Student: The target is an anti-anti-sigma factor from Williamsia, possibly just one domain of it.

Target sequence: MTSDLLPTNADSRQTASFHPAKWAFSVSVDAVTDRHALVRVHGDVDMLTSPRLLACINDAIVGYSEVTVDLSDVNFFSCAAAEIILAAYTRRPEGFRILAPSRAARRVLDLFENDRLFYDIGLESRP

Starting minibinder sequence: SFKERKFAFLMILNRILGSMIRLEFEGITEEGLKKVRKDVEKLIESYPEITTKEVEENLRFALEEFAKKEPEKAYAALKALLRVYFIVKKM

This is the structural model for those sequences.
């Protein structure tokens, strides 16, 4: 556990001078094309950070016909996070996908016992 | 106020559920269990007006099954706790 700020790779080193104590939550939107937004999520998604995730997903859905939410850098995925993902999918099942959810995140989503198709997009990247 | 206590309850419960699921798939460690147990005790001791007997029983059962390295047996309890999460949110 180290200092907070510097976005460093997860390298092990002998002389670490900056170590973030925790990976800071962040969310950003990249336009892959004029029709496709990639929402990149980092860190922990809990009740404190999920409002920012929700706002970002809502903006992406309004602005793009295709939205992919990249969960590959999410360290902690809570039921508040799952609630947001499932609500977004339910609102727009065409053109909403998630990418690289951890096994734990998939299990949290499964507790909701919602759209079976939604879980398939988390498991199947393509034909 | 009740609103503040509700938020704290939901935050802790949310953390318990996420942490247990993470432990299930990334490995049940003693350190991880201690942290979850601490949160469970916090809910039981500090929020008795929200943590009904049924909620307490599900929390303790899930902890016990995880401690025995049988997390799949806790699935029904985890689902019941998720329902509690949504019930309390609407209060």
């Amino acid at each position: 556990m180290t200092s907070d700020l510097l976005p460093t790779n997860a390298d092990s080193r002998q002389t670490a001078s900056f170590h973030p104590a925790k990976w800071a939550f962040s969310v950003s939107v990249d336009a892959v094309t004029d029709r496709h937004a990639l929402v990149r999520v980092h860190g922990d998604v809990d009740m404190l950070t999920s409002p920012r995730l929700l706002a970002c997903i809502n903006d992406a859905i309004v602005g793009y016909s295709e939205v992919t939410v990249d969960l590959s850098d999410v360290n902690f995925f809570s039921c508040a996070a799952a609630e947001i993902i499932l609500a977004a999918y339910t609102r727009r099942p065409e053109g909403f996908r998630i990418l690289a959810p951890s096994r734990a995140a998939r299990r949290v989503l499964d507790l909701f016992e919602n759209d079976r198709l939604f879980y398939d997009i988390g498991l199947e990247s393509r034909p | 106020s009740f609103k503040e206590r509700k938020f704290a309850f939901l935050m802790i419960l949310n953390r318990i559920l996420g942490s247990m699921i993470r432990l299930e798939f990334e490995g049940i460690t003693e350190e991880g269990l201690k942290k979850v147990r601490k949160d469970v005790e916090k809910l039981i001791e500090s929020y008795p007006e929200i943590t009904t007997k049924e909620v307490e029983e599900n929390l303790r059962f899930a902890l016990e099954e995880f401690a025995k390295k049988e997390p799949e047996k806790a699935y029904a309890a985890l689902k019941a706790l998720l329902r509690v999460y949504f019930i309390v949110k609407k209060m």

Tutor: All structures here are predicted, and every verdict on binding is computed from their interfaces rather than measured.

Student: In the first round, does p.Phe7Met strengthen binding? The binder's Phe7, in helix 1, rests against the target's Met47 and Leu48.

Tutor: No, predicted binding gets weaker. The variant has no reliable placement on the target. Methionine is hydrophobic too, but a flat, rigid ring probably covers these two loop residues better than a flexible chain.

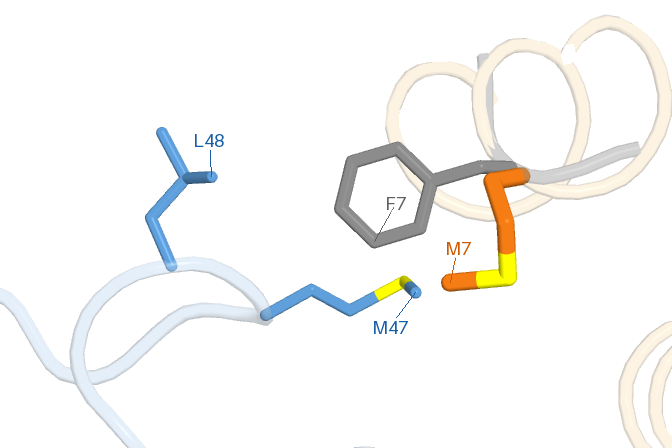
The change p.Phe7Met, overlaid on the earlier pose beside Met47 and Leu48, with the old side chain gray, the new one orange and target residues blue. Here and below, any dashes link polar atoms that lie close in one sampled model; the description keeps to bonds found in a majority of the models.

Student: Is p.Gly18Ala a gain or a loss? Gly18, in helix 1, only grazes the target's Phe76 and Phe77.

Tutor: A predicted loss, with the binding position left uncertain. Alanine usually suits a helix, but here even a methyl group may crowd the target.

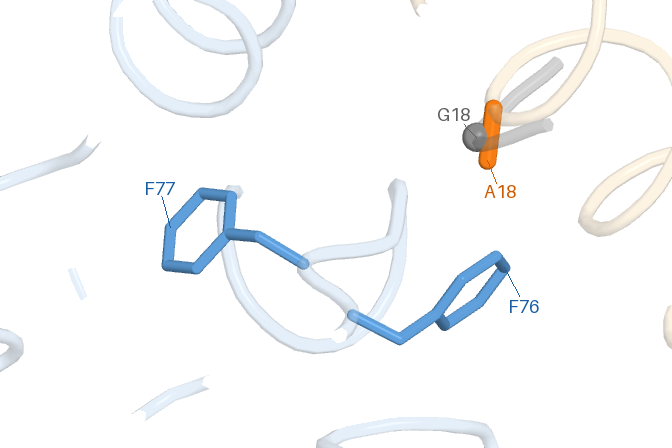
The change p.Gly18Ala near the target's Phe76 and Phe77.

Student: Is p.Asn14Arg tolerated without loss of affinity? Asn14, in helix 1, touches the target's Met47 and Cys79 and hydrogen-bonds to Ser78 and the backbone of Cys79 and Ala80.

Tutor: No, predicted affinity drops, and no dependable complex emerges. A small amide can meet backbone groups at close range, where arginine is probably too long.

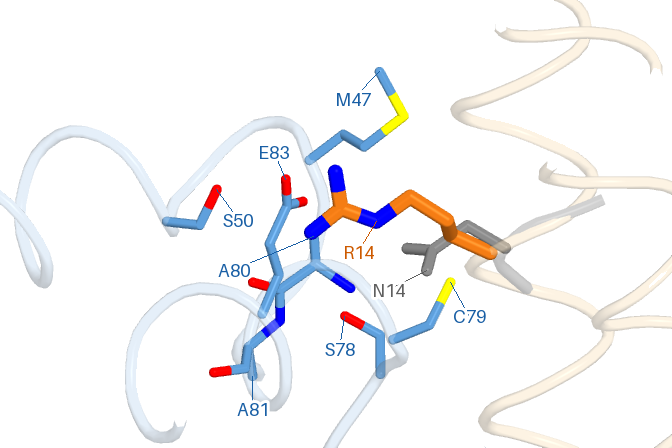
The change p.Asn14Arg, overlaid on the earlier pose near the target's Met47, Ser78, Cys79 and Ala80.

Student: How would p.Asn14Leu, replacing that same hydrogen-bonding residue, alter engagement?

Tutor: It weakens modelled engagement and leaves the pose in doubt. Leucine is close to asparagine in size, but its side chain cannot hydrogen-bond, so compactness alone seems insufficient.

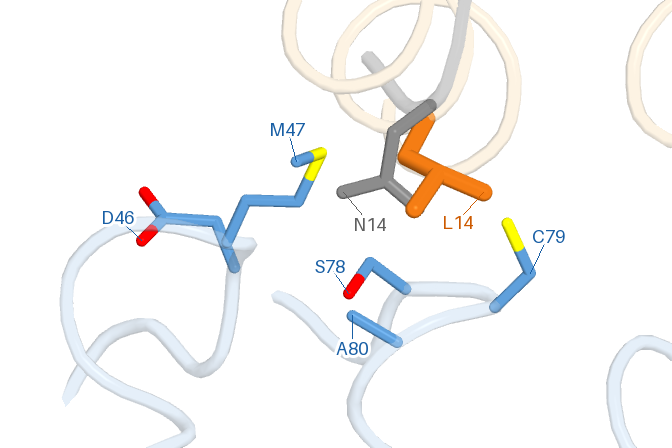
The change p.Asn14Leu, overlaid on the earlier pose near the target's Met47, Ser78, Cys79 and Ala80.

Student: Is binding diminished with p.Lys89Asn? Lys89, in helix 4, forms a salt bridge with the target's Glu83.

Tutor: Yes, it is predicted to diminish, and the binder finds no clear position. Asparagine is short and neutral, so it presumably cannot replace lysine's pairing with the carboxylate.

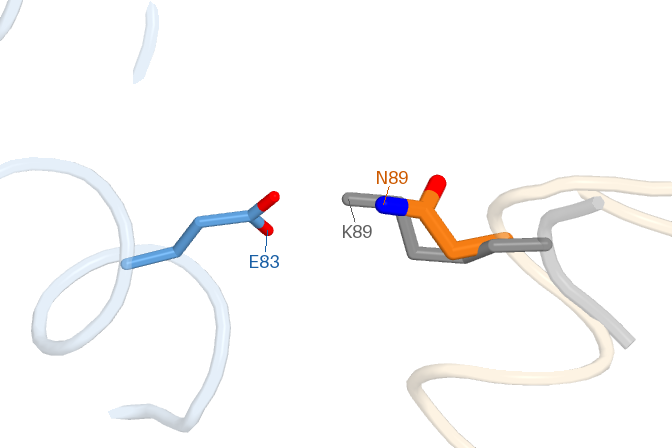
The change p.Lys89Asn near the target's Glu83.

Student: Which binds more strongly, p.Leu10Lys or the baseline? Leu10, in helix 1, lies against the target's Met47.

Tutor: The baseline, still the starting design, is predicted to be stronger. The variant's docking is unreliable, probably because a charged tip makes a poor neighbour for a hydrophobic methionine.

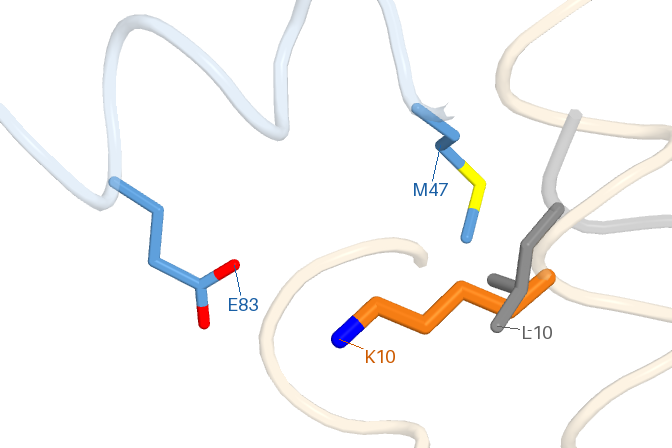
The change p.Leu10Lys near the target's Met47 and Glu83.

Student: Does p.Leu10Met, at that same contact with Met47, strengthen binding?

Tutor: Yes, predicted binding strengthens greatly, and this becomes the baseline. Met10 touches Met47 just as leucine does, so the contacts alone don't explain the gain. An unbranched, uncharged chain may simply fit more closely.

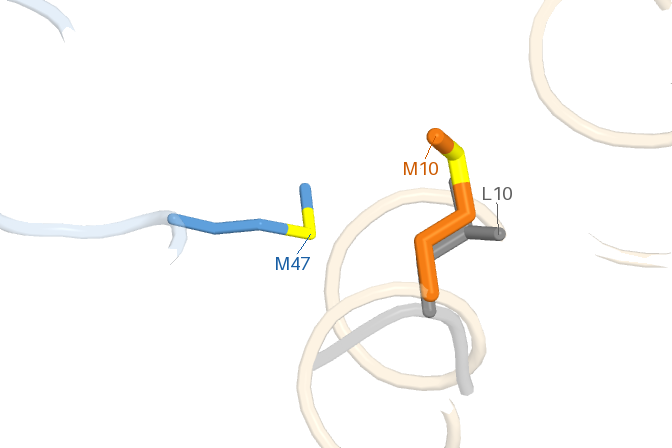
The change p.Leu10Met near the target's Met47.

Student: With Met10 in place, is p.Leu82Glu a gain or a loss? Leu82, in helix 4, nestles against the target's Cys79, Leu111 and Phe112.

Tutor: A large predicted loss, with no trustworthy pose. Those three residues form a nonpolar patch, and burying a carboxylate there would cost its hydration without supplying an opposite charge.

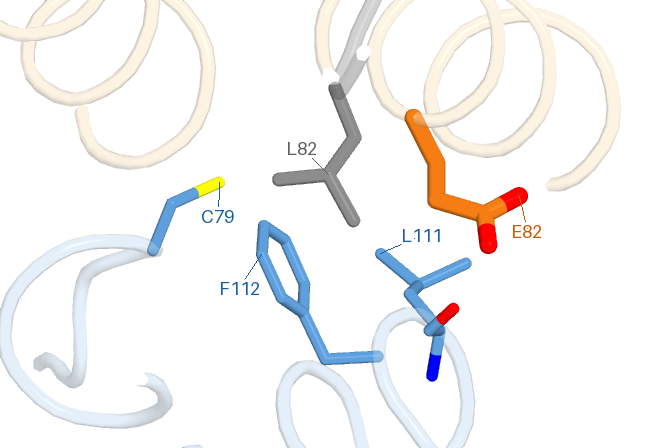
The change p.Leu82Glu near the target's Cys79, Leu111 and Phe112.

Student: Is p.Glu24Trp tolerated? Glu24, in helix 1, makes a salt bridge with the target's Arg107.

Tutor: No, predicted affinity falls sharply. Trp24 makes no consistent contact, and the binder shifts. Its Asn14 loses contact with Met47 and its hydrogen bonds to Ser78 and Ala80, leaning on Ser78 instead. The binder's Leu78 now meets Leu111, and its Tyr85 hydrogen-bonds to Glu83, but these apparently cannot make up for the lost charge pair.

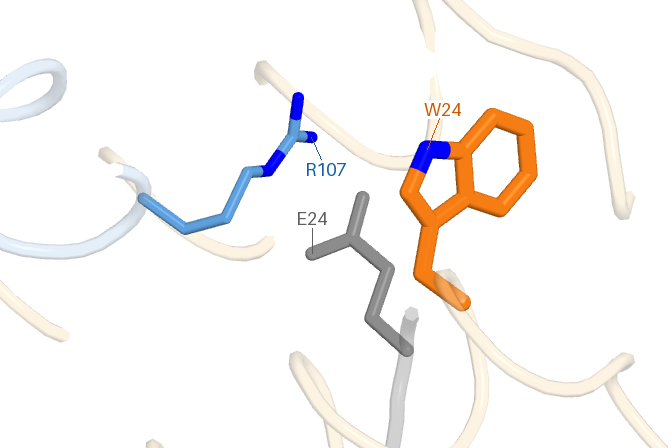
The change p.Glu24Trp near the target's Arg107.

Student: How would p.Asn14Tyr affect engagement? In this baseline, Asn14 still touches Met47 and Cys79 and bonds to Ser78, Cys79 and Ala80.

Tutor: Modelled engagement is far weaker, and the placement is uncertain. Tyrosine can hydrogen-bond, but its hydroxyl sits beyond a bulky ring, probably too far out for these nearby partners.

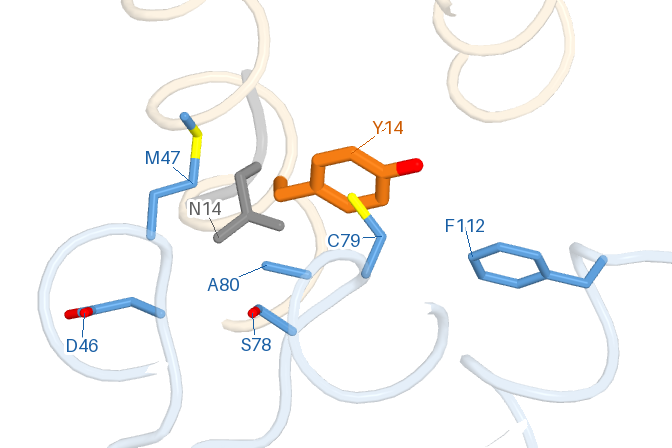
The change p.Asn14Tyr, overlaid on the earlier pose near the target's Met47, Ser78, Cys79 and Ala80.

Student: Is binding diminished with p.Ile21Tyr? Ile21, in helix 1, sits against Ala104, Arg107, Val108 and Leu111 on a target helix.

Tutor: Yes, severely in the prediction, which yields no convincing complex. A large ring with a polar tip probably fits badly into this mostly hydrophobic recess.

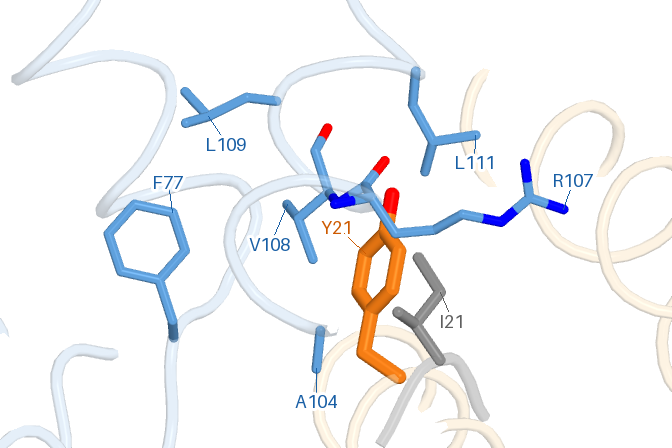
The change p.Ile21Tyr, overlaid on the earlier pose near the target's Ala104, Arg107, Val108 and Leu111.

Student: Rank p.Lys89Arg against the baseline, where Lys89 pairs with the target's Glu83. Which is stronger?

Tutor: The baseline is predicted to bind far more strongly, and the variant's position is unresolved. Arginine keeps the positive charge, so charge alone cannot explain this. With asparagine also faring worse, lysine's particular reach and small tip may matter.

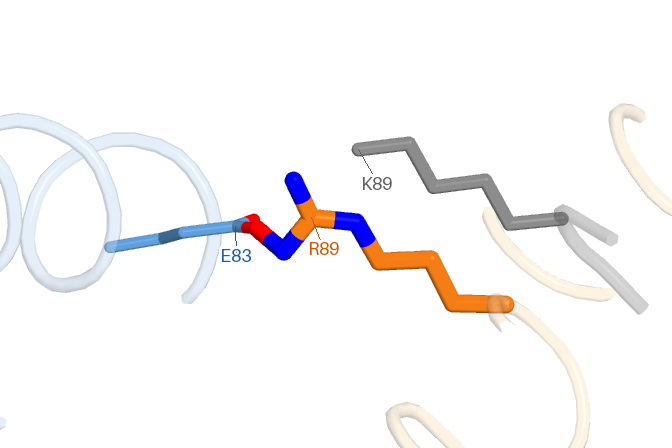
The change p.Lys89Arg near the target's Glu83.

Student: Does p.Ile21Met strengthen binding, in the recess that Ile21 fills between Ala104, Arg107, Val108 and Leu111?

Tutor: No, predicted binding gets much weaker, without a dependable pose. Methionine stays hydrophobic but, like tyrosine, is longer than isoleucine. The site seems to prefer a compact, branched shape.

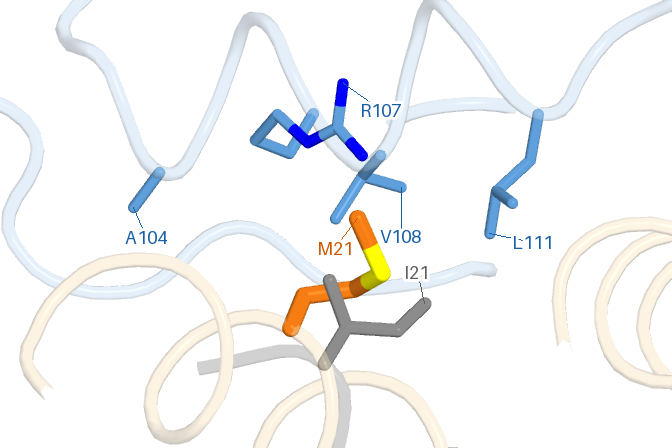
The change p.Ile21Met near the target's Ala104, Arg107, Val108 and Leu111.

Student: Is p.Asn14Leu a gain or a loss on the Met10 baseline, with Asn14 bonded to the stretch from Ser78 to Ala80?

Tutor: A large predicted loss, again with uncertain docking. Leucine fares worse on both backgrounds, which supports the inference that this position needs a small side chain able to hydrogen-bond.

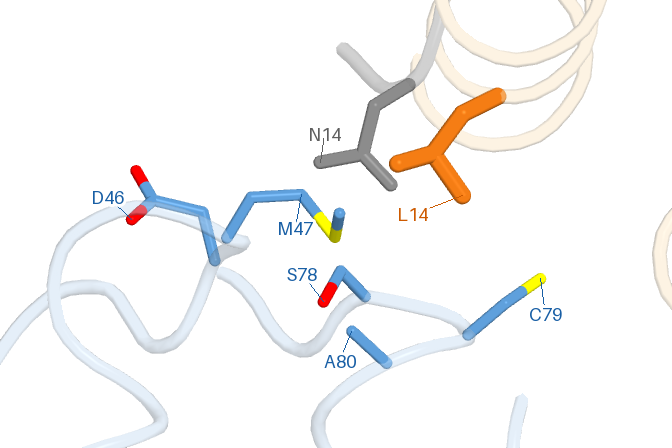
The change p.Asn14Leu near the target's Met47, Ser78, Cys79 and Ala80.

Student: Is p.Tyr85Glu tolerated? Tyr85, in helix 4, lies against the target's Met47 and Cys79.

Tutor: No, much of the predicted affinity is lost, and no clear arrangement emerges. Glutamate removes the ring covering those sulfur-containing side chains, and its charge may also repel the target's nearby Glu83.

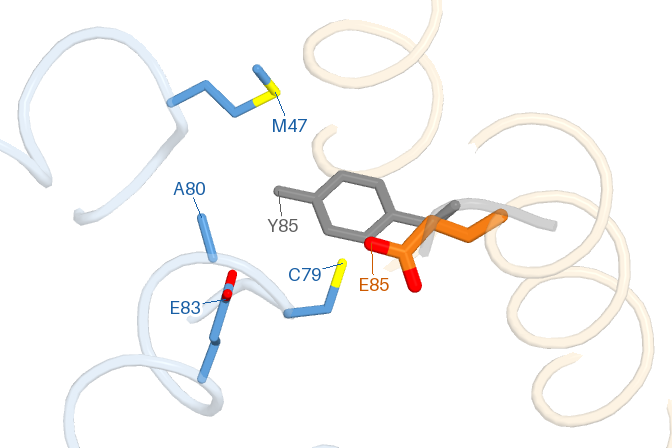
The change p.Tyr85Glu, overlaid on the earlier pose near the target's Met47, Cys79, Ala80 and Glu83.

Student: How would p.Leu17Ala alter engagement? Leu17, in helix 1, only brushes the target's Cys79 in this baseline.

Tutor: It greatly weakens modelled engagement and leaves the pose unsettled. So faint a contact doesn't explain that. Leucine may fill space between the binder's helices and support its neighbours at the interface.

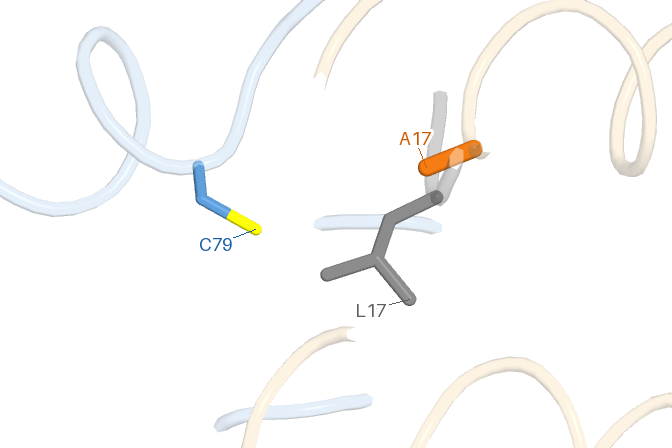
The change p.Leu17Ala near the target's Cys79.

Student: Is binding diminished with p.Leu78Met? The binder's Leu78, in helix 4, just skims the target's Leu111.

Tutor: No, predicted binding is greatly enhanced, and the change joins Met10 in the baseline. Met78 settles against both Arg107 and Leu111, probably because its longer chain bridges a gap. The binder's Leu17 also reaches Leu111, and its Tyr75 hydrogen-bonds to Glu113. Meanwhile Asn14 comes to rest on Ser78, giving up contact with Met47 and its hydrogen bonds to Ser78 and Ala80, so those bonds appear dispensable in this design.

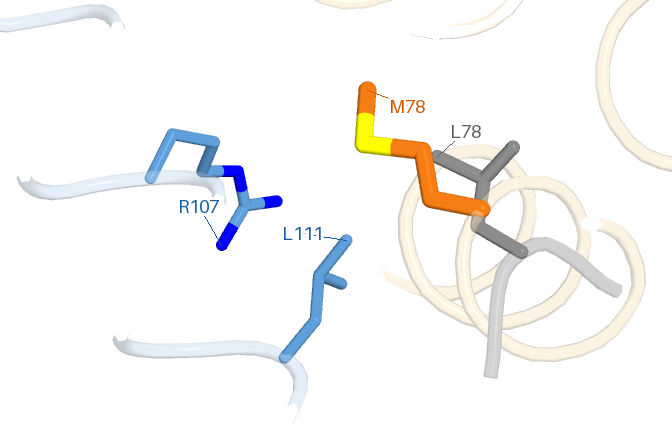
The change p.Leu78Met near the target's Arg107 and Leu111.

Student: Rank p.Glu72Asp against this baseline. Glu72, in helix 4, has no lasting contact with the target.

Tutor: They look equivalent in predicted binding, so Glu72 stays. Asp72 makes no consistent contact either, and although the binder's Asn14 stops packing against Cys79, that has little apparent effect. Shortening an acidic side chain outside the interface probably matters little.

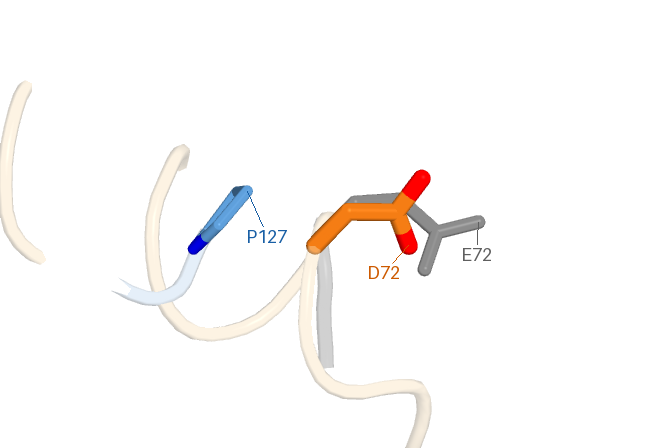
The change p.Glu72Asp, shown with the target's Pro127.

Student: Does p.Phe86Gln strengthen binding? Phe86, in helix 4, leans on the target's Glu83 and Phe112.

Tutor: No, predicted binding gets weaker. Gln86 holds no stable contact, and the binder's Asn14 loses its packing on Ser78 and Cys79 and its hydrogen bond to the Cys79 backbone. The aromatic ring probably both covers Phe112 and helps seat the binder.

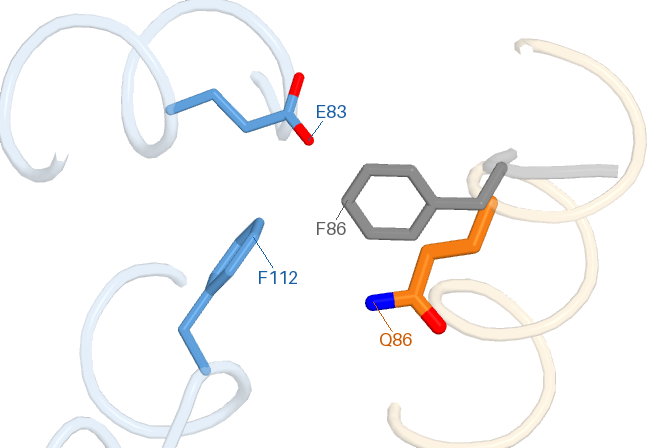
The change p.Phe86Gln near the target's Glu83 and Phe112.

Student: Which design is best overall?

Tutor: The one carrying p.Leu10Met+p.Leu78Met. It has a confidently modelled interface and is predicted to bind far better than the start.

Final sequence: SFKERKFAFMMILNRILGSMIRLEFEGITEEGLKKVRKDVEKLIESYPEITTKEVEENLRFALEEFAKKEPEKAYAAMKALLRVYFIVKKM

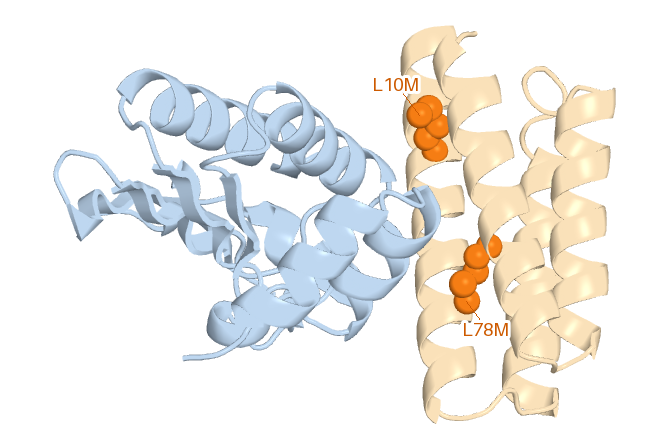
The whole final complex, with the target pale blue, the binder pale orange and the changed side chains, Met10 and Met78, as orange spheres.

Student: What does this target want from a binder?

Tutor: The predictions favor closely fitted nonpolar side chains on helices 1 and 4, covering two regions. Around the target's Met47 and Leu48, they favor an aromatic ring at binder position 7 and methionine at 10. Across the target's Cys79, Arg107, Leu111 and Phe112, they favor leucine at 17 and 82, compact isoleucine at 21, methionine at 78 and aromatic rings at 85 and 86.

Among polar contacts, they favor the binder's Asn14 at the backbone of Cys79, Glu24 paired with Arg107, and Lys89 paired with Glu83. The binder's Tyr75 and Lys79 also meet Leu111 and Glu113 in the final model, though no round tests them.

The predictions argue against charges at 10, 82 or 85, bulky or nonpolar replacements at 14, longer side chains at 21, trimming Leu17 and enlarging Gly18. Even similar chemistry is no guarantee: arginine is a predicted loss at 89, and methionine, favored at 10 and 78, is disfavored at 7 and 21.